Q: What can a binder do with a phenylalanine that sits in a surface loop, between an isoleucine and a glycine? The target is a YbjN domain-containing protein from Schaalia, and the binder is an 89-residue minibinder.

Target sequence: MWFRKKADAAEVTMPVTLDRLEEAMKRKEWSYERHENYLSSIFESFGTVIELGSENRFFSVYVWSSAYYDDGSRFDEALAWAEQWNENTIFGTARPYVDDDGDLMMRVDTSMLTLSGLSDEQLDEFLDIAIACGVQAVDAYVKDLGIEEKRRSESDD

Starting binder sequence: MLEFEVKLYKKDLNLEVIVSLKNDGNEYSFKVIIDFDDDDDDDDDDDDKKIRLIKIKVRSVVKMFLISLIFNGIPPSIEEMIKELRRNI

Here is the predicted structure of the unmutated complex.
Amino acid sequence: MWFRKKADAAEVTMPVTLDRLEEAMKRKEWSYERHENYLSSIFESFGTVIELGSENRFFSVYVWSSAYYDDGSRFDEALAWAEQWNENTIFGTARPYVDDDGDLMMRVDTSMLTLSGLSDEQLDEFLDIAIACGVQAVDAYVKDLGIEEKRRSESDD
Amino acid sequence: MLEFEVKLYKKDLNLEVIVSLKNDGNEYSFKVIIDFDDDDDDDDDDDDKKIRLIKIKVRSVVKMFLISLIFNGIPPSIEEMIKELRRNI
Repeated sequence: MWFRKKADAAEVTMPVTLDRLEEAMKRKEWSYERHENYLSSIFESFGTVIELGSENRFFSVYVWSSAYYDDGSRFDEALAWAEQWNENTIFGTARPYVDDDGDLMMRVDTSMLTLSGLSDEQLDEFLDIAIACGVQAVDAYVKDLGIEEKRRSESDD
Repeated sequence: MLEFEVKLYKKDLNLEVIVSLKNDGNEYSFKVIIDFDDDDDDDDDDDDKKIRLIKIKVRSVVKMFLISLIFNGIPPSIEEMIKELRRNI
């Protein structure tokens, strides 16, 4: 068994499941939609996905800005930005991608191993840090590249 | 600030990653094998862009390990951590 963070005897670790991630969202009073293996949320300036990884060995928090480009012409610029950001951060890995509509997006992912289980306190703390750091990264991306916001708090469909 | 060095060795469909981590005078190193042949084709991309995207994927994996260390304390053996993450599939 992996070496665990020392905690009070009252902390109980349990397997990480989508149900437990959903209960964490409820504790934080964050709105979300539940899907088969992930939770999604759209906020004013960013969107998120919280997803269990392959074979439940890890779970991930993805963050995107609501702002985007509608073509891939600046992909090289976005890639260079992500490389520099990633060299200086631990929480959050930024990467550009082109979605199915051909829009250039920046996604920031933060992942954690499930190990033999986590406590509710560990889940809540990780989600807080992953969202805060992911939002910080996408905000920095939007600012540094001068991207105008296009999807504030509204669905694009 | 955390500082780390990553060494990459391609072998067939696997990417061997060796990571050295320095944090406030502490130094750790470990090795992990990543299968990256999940249809990461790039006929339309140049080789430079493909390599850069692979490096981002490697960094994401490395960061996951570091975050897990932070949240669960530094394990007594990085080798045990790597063994647990390695599986025959």

A: That residue is the target's Phe91. In the starting model, the binder's Ile67 and Phe71 lie against it from the first of two helices, and Lys63 reaches the loop around it. Everything here, structures and effects alike, is computed from predicted complexes and their interfaces, not measured.

Q: The first design carries D41G, I56D and P76F. Residues 41 and 76 are in loops, and 56 is on the first helix. What happens?

A: Predicted affinity rises, so this becomes the working design. Ile56 lay on the target's Arg95; Asp56 instead hydrogen-bonds to Asn86, though it sits near the like charge of Glu83. Residue 41 touches nothing before or after, and Phe76 only grazes the target's Phe3. The pose also shifts, and the contacts don't show which mutation helps.

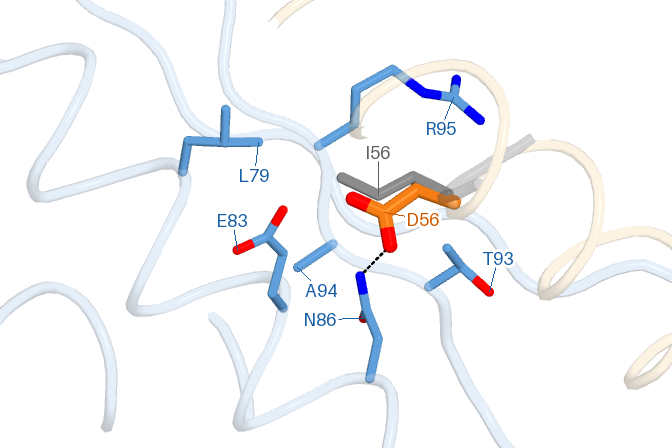
I56D, with the old side chain gray, the new one orange and target residues including Glu83, Asn86 and Arg95 blue. In every panel, a dashed line is a polar contact in that particular model; the text counts only contacts that most of the models share.

Q: Next, K63E and L66S, both on the first helix. How does the design respond?

A: The modelled interaction gets much weaker, and the working design stays. Lys63 hydrogen-bonds to the backbone of the target's Asn86, Thr89 and Gly92, while Leu66 has only a marginal contact with Ile90. With both changed, the prediction no longer settles on a reliable placement. Reversing the charge at 63 probably forfeits that hydrogen-bond network, but the pair was not separated.

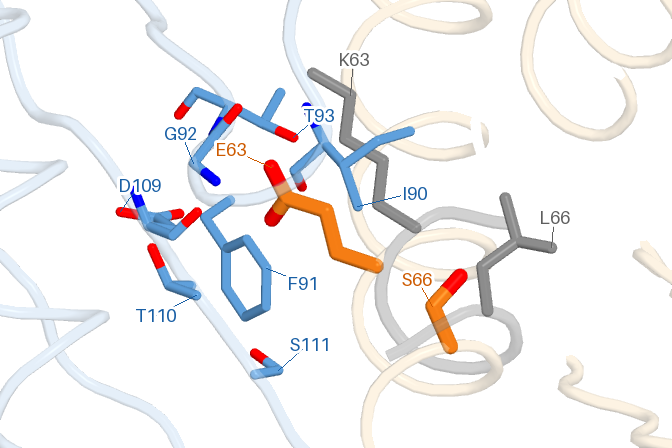
K63E and L66S, laid onto the earlier design's pose, near the target's Ile90, Gly92 and Thr93.

Q: What do the loop mutations D40E and F76L do?

A: Predicted affinity rises again, and both are carried forward. Asp40 had no lasting contact; Glu40, one carbon longer, lies against the target's Tyr97, and the extra reach may be useful. Leu76 gives up the faint touch on Phe3. Nearby, Ile78 of the binder now meets Ile90.

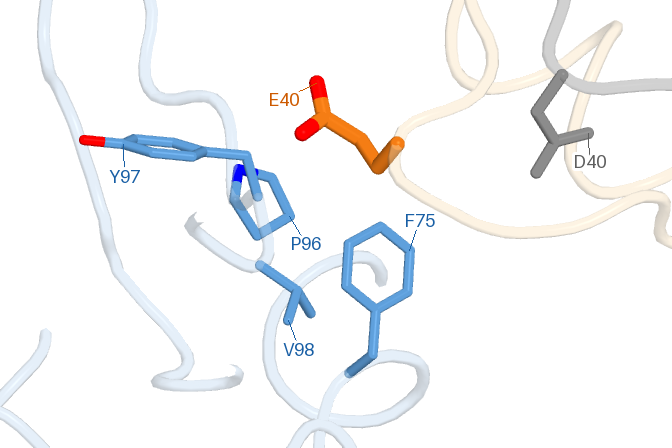
D40E, with the old binder laid onto the new pose, near the target's Tyr97 and Val98.

Q: Then D56M, K57Y and I67Q, all on the first helix?

A: Predicted affinity falls steeply, so none is kept. Met56 covers the target's Leu79, Ala82 and Glu83, and Tyr57 rests on Arg95, so contact is gained there. Gln67 hydrogen-bonds to the backbone of Gly92 and Ser111 but loses Phe126, which Ile67 had touched. A polar amide among aromatic rings is a likely cost, though the three mutations came together.

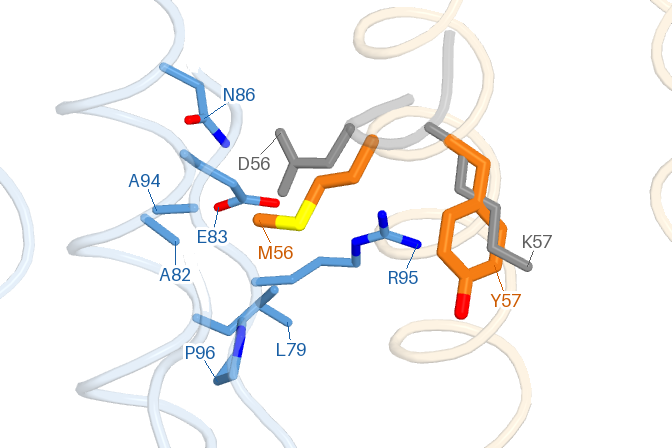
D56M and K57Y, near the target's Leu79, Glu83 and Arg95.

Q: D39L, D56I and F65H: one loop change and two on the first helix. Note that D56I restores the starting residue.

A: The modelled interaction gets stronger, and this is the new working design. Ile56 returns to Arg95, and His65 sits on the target's Leu113, where Phe65 had barely reached Phe3. Leu39 touches nothing. Losing the negative charge beside Glu83 may help, but I56D also arrived in an improved design, so position 56 remains unsettled.

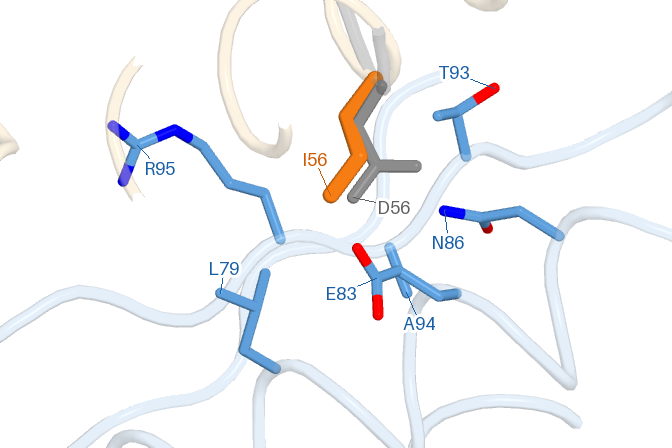
D56I, near the target's Glu83, Asn86 and Arg95.

Q: How about I70E at the end of the first helix, with E79W on the second?

A: Predicted affinity drops a long way; the working design stands. Ile70 lay along the target's Phe3, Arg4 and Lys5, and Glu70 keeps only Phe3. Trp79 gains Asn88, Thr89 and Ile90 but gives up Glu79's hydrogen bond to the backbone of Met1. Lys63 also loses its packing on Ile90. A charged group in place of a greasy one beside Phe3 is a plausible cause, not an isolated one.

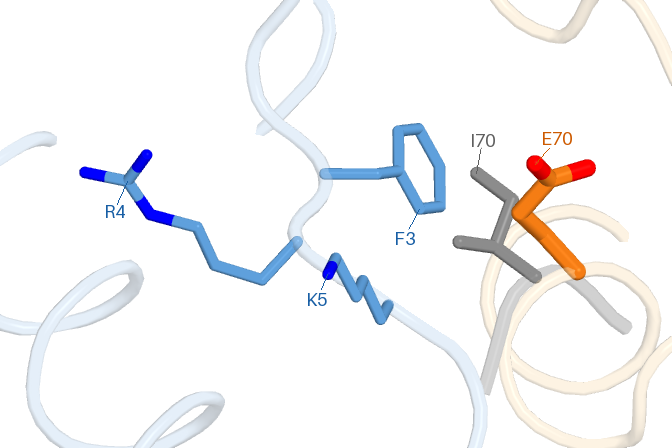
I70E, near the target's Phe3, Arg4 and Lys5.

Q: And R59I, L76D and M81I, spread over the first helix, a loop and the second helix?

A: The modelled interaction weakens greatly, and all three are dropped. Arg59 had lain against the target's Glu87, its opposite charge; Ile59 has only slight contact with Asn86 and Thr93. Residue 76 loses a backbone hydrogen bond with Phe3, and Ile81 no longer meets Ile90. Losing the favorable charge pairing at 59 may contribute.

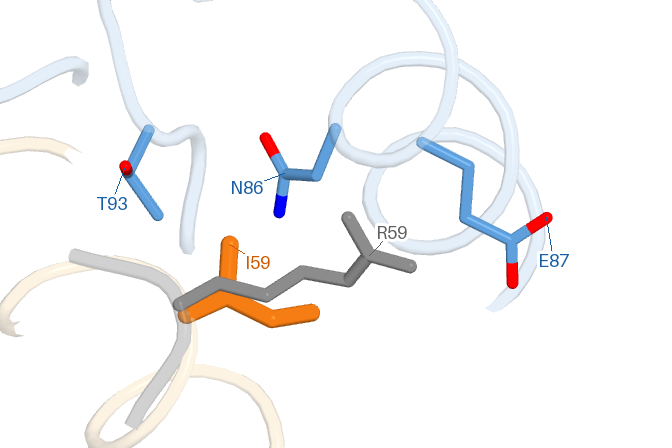
R59I, near the target's Asn86, Glu87 and Thr93.

Q: N72Y, at the end of the first helix, brings in a large aromatic ring. It is paired with E80K on the second. Does the size matter?

A: Predicted affinity falls by a large margin, and the working design is unchanged. Yet Tyr72 gains contacts with the target's Met112, Leu115 and Leu118, plus hydrogen bonds to the backbone of Leu113 and Thr114. Meanwhile Ile70 loses Phe3 and Arg4, and Lys63 loses a hydrogen bond to Thr93. The bulkier ring may disturb its neighbors, but the contacts don't settle it.

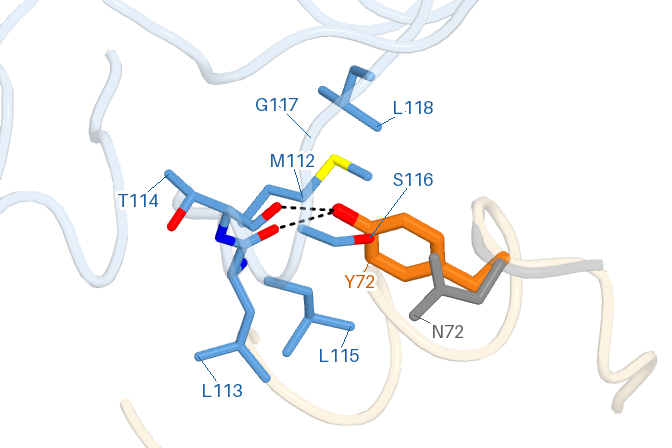
N72Y, near the target's Met112, Leu115 and Leu118.

Q: K63R keeps the positive charge at 63. It comes with G73A in a loop and M81K on the second helix. Is that enough?

A: No: predicted affinity falls heavily, so Lys63 stays. Arg63 still hydrogen-bonds to the backbone of Asn86, Thr89 and Gly92, so its contacts hardly explain the drop. Elsewhere, residue 73 loses its backbone hydrogen bond to the target's Arg4, and Lys81 leaves Ile90. A charge replacing Met81's greasy contact is one possible reason.

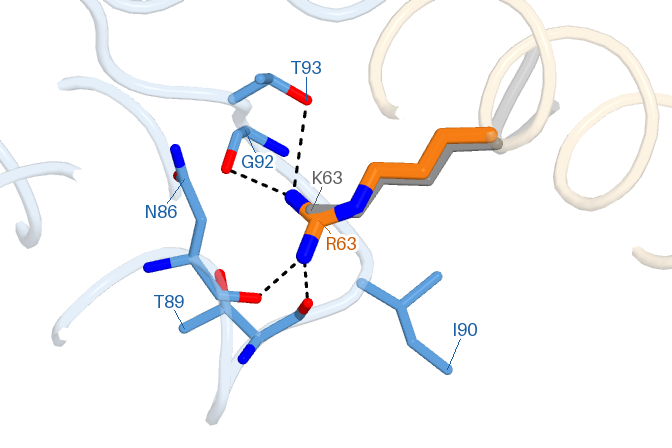
K63R, near the target's Asn86, Thr89 and Gly92.

Q: What follows from R52E on the first helix and I78R on the second?

A: The modelled interaction gets weaker, and neither is adopted. Arg52 formed a salt bridge with the target's Glu83; Glu52 puts like charge there, a probable source of repulsion. Arg78 hydrogen-bonds to the backbone of Asn88 but loses Ile78's contacts with Phe3 and Ile90. Either change could matter.

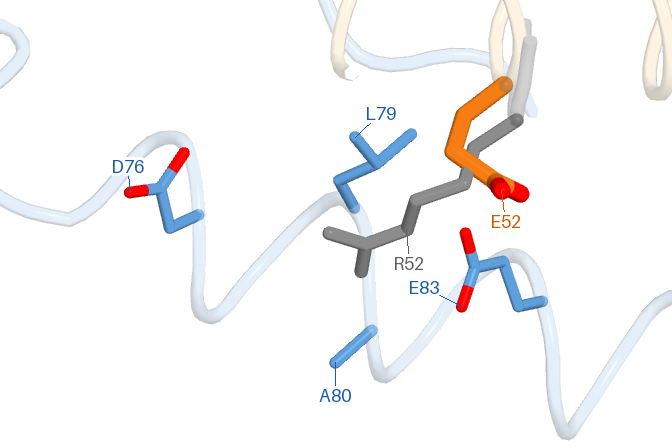
R52E, near the target's Asp76, Leu79 and Glu83.

Q: Now D43L in the acidic loop and M64L in the middle of the first helix?

A: Predicted affinity holds about level, so the working design is retained. Leu43 finds the target's Phe75, where Asp43 touched nothing. Leu64 keeps Ser111, Met112 and Leu113 but loses Phe58. One greasy side chain replacing another at 64 probably changes little.

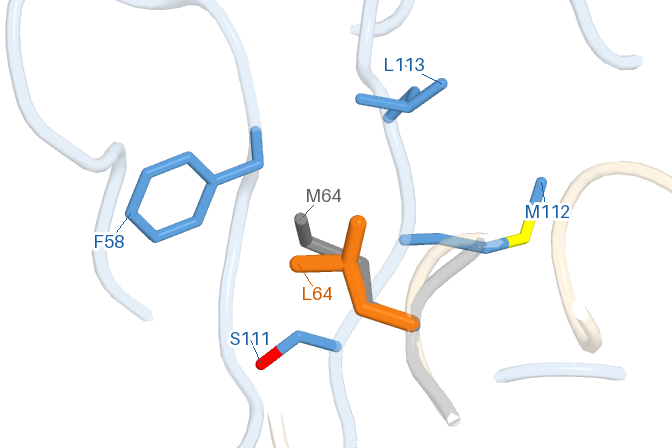
M64L, near the target's Phe58, Met112 and Leu113.

Q: S60G on the first helix, together with I78E on the second?

A: Predicted affinity declines, and the working design carries on. Ser60 had a hydrogen bond to the target's Asp109 and contact with Thr93; Gly60, with no side chain, keeps only a trace of the latter. Glu78 moves to Trp2, abandoning Phe3 and Ile90. Trading an apolar side chain for a charged one at 78 may hurt, but S60G could share the blame.

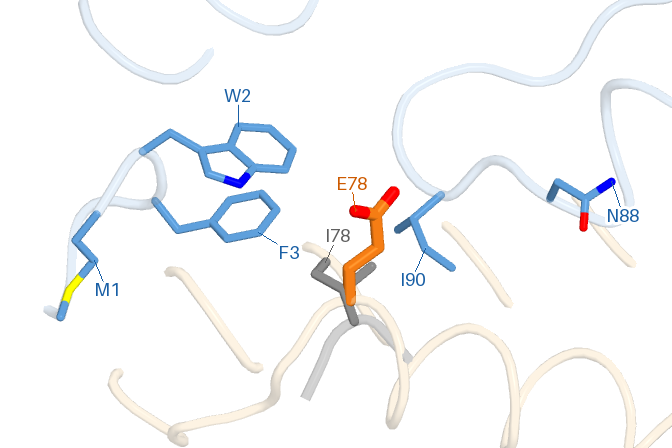
I78E, near the target's Trp2, Phe3 and Ile90.

Q: Then M64K, L76P and M81I?

A: The modelled interaction becomes far weaker, and Met64 remains. Lys64 touches the same target residues as before: Phe58, Ser111, Met112 and Leu113. Ile81 still reaches Ile90, but residue 76 loses its backbone hydrogen bond with Phe3. Contacts alone miss the likely cost of setting a charge among greasy residues at 64.

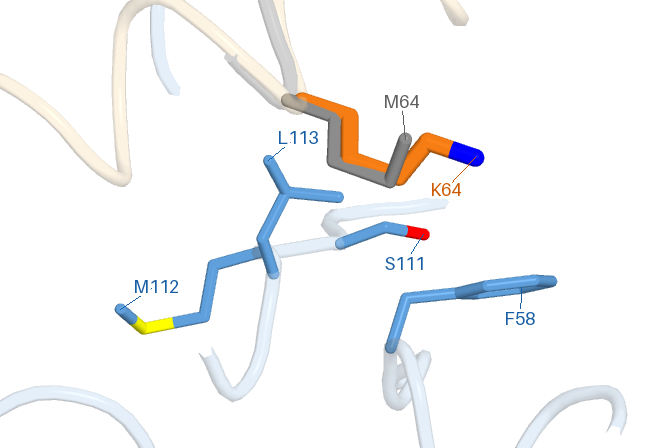
M64K, near the target's Phe58, Met112 and Leu113.

Q: Does swapping one positive residue for another matter in K49R, at the start of the first helix? N23H on a strand and P75K in a loop come with it.

A: Predicted affinity is essentially unchanged, and the working design stays put. Arg49 preserves both the packing on the target's Phe75 and the salt bridge with Asp76, as the shared charge would suggest. His23 touches nothing, and Lys75 loses Pro75's contact with Arg4.

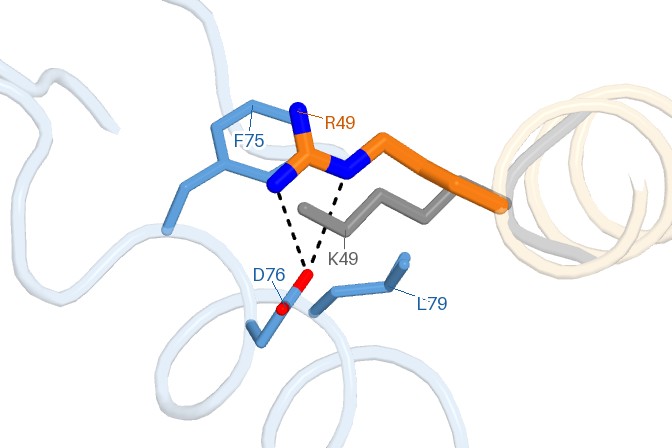
K49R, near the target's Phe75, Asp76 and Leu79.

Q: What about F71N, facing that loop phenylalanine, with E79R and E80Y on the second helix?

A: Predicted affinity falls, so Phe71 is kept. It had covered the target's Phe91, Met112, Gln122 and Phe126, among others; Asn71 retains only Met112 and Leu118. Arg79 also loses the hydrogen bond to Met1's backbone, and Tyr80 finds no partner. A small polar side chain is probably a poor substitute for an aromatic ring here.

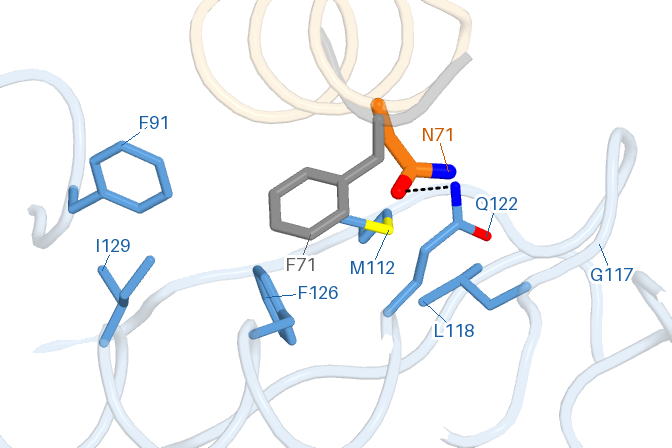
F71N, near the target's Phe91, Met112 and Phe126.

Q: And M64H with S68P, one turn apart on the first helix?

A: The modelled interaction loses much of its strength, and the pair is rejected. His64 keeps Ser111 but gives up side-chain packing on Phe58, Met112 and Leu113. Pro68 packs on Met112 and Leu113, but it has no hydroxyl to replace Ser68's hydrogen bond to Leu113's backbone. That loss may matter, alongside the change at 64.

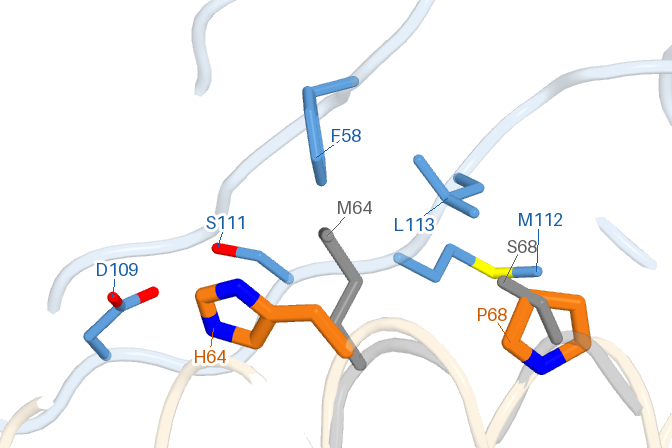
M64H and S68P, near the target's Phe58, Met112 and Leu113.

Q: D42Y in the loop, K49A on the first helix and M81L on the second: what does this design do, given that K49A removes a salt bridge?

A: Predicted affinity rises, and all three join the working design. Tyr42 lies on the target's Phe75, while Ala49 barely reaches it and loses Asp76. Leu81 still meets Ile90. The new aromatic contact may make up for the lost salt bridge, though no single mutation can be credited.

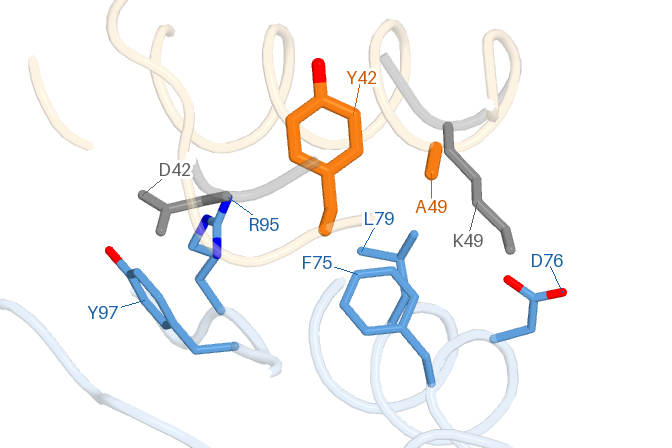
K49A and D42Y, near the target's Phe75, Asp76 and Tyr97.

Q: So which design is the overall best?

A: This one, with predicted affinity far above the start's.

Final binder sequence: MLEFEVKLYKKDLNLEVIVSLKNDGNEYSFKVIIDFDDLEGYDDDDDDAKIRLIKIKVRSVVKMHLISLIFNGIPLSIEELIKELRRNI

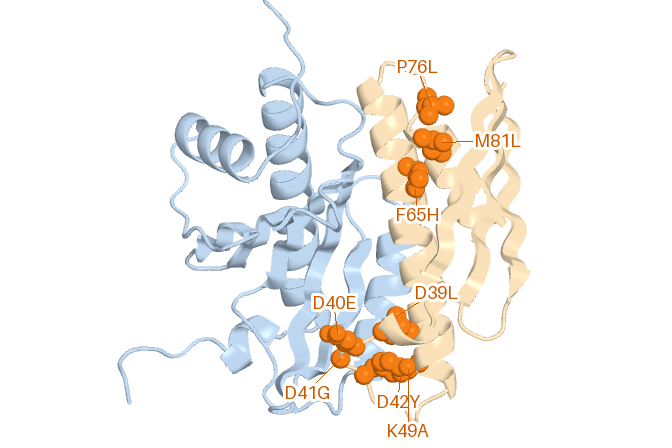
The whole final complex, with the target pale blue, the binder pale orange and the side chains that differ from the start shown as orange spheres.

Q: What does this target want from a binder?

A: The predictions favor a greasy face on the first helix. Ile67 and Phe71 cover the target's Phe91 and Phe126, while Met64 covers Phe58, Met112 and Leu113. Leucine is tolerated at 64; lysine and histidine came with large losses, as did glutamine at 67. Asparagine at 71 came with a plain one.

Around that face, keep specific polar partners: Lys63 for the loop backbone, Arg52 for Glu83, Arg59 for Asn86 and Glu87, and Ser68 for Leu113's backbone. Even arginine at 63 appeared in a much weaker design, though its companions may be responsible.

On the second helix, apolar residues at 78 and 81 suit Ile90; charged replacements appeared only in weaker designs. Near Phe75, an aromatic at 42 looks promising, and the salt bridge from 49 seems dispensable in its company. Position 56 accepts either isoleucine or aspartate in improved designs.

Avoid negative charge at 52 and 63, and don't judge by contact count alone: Tyr72 gained many contacts in a design predicted to be far weaker. Most mutations came in groups, so these are leanings, not proofs.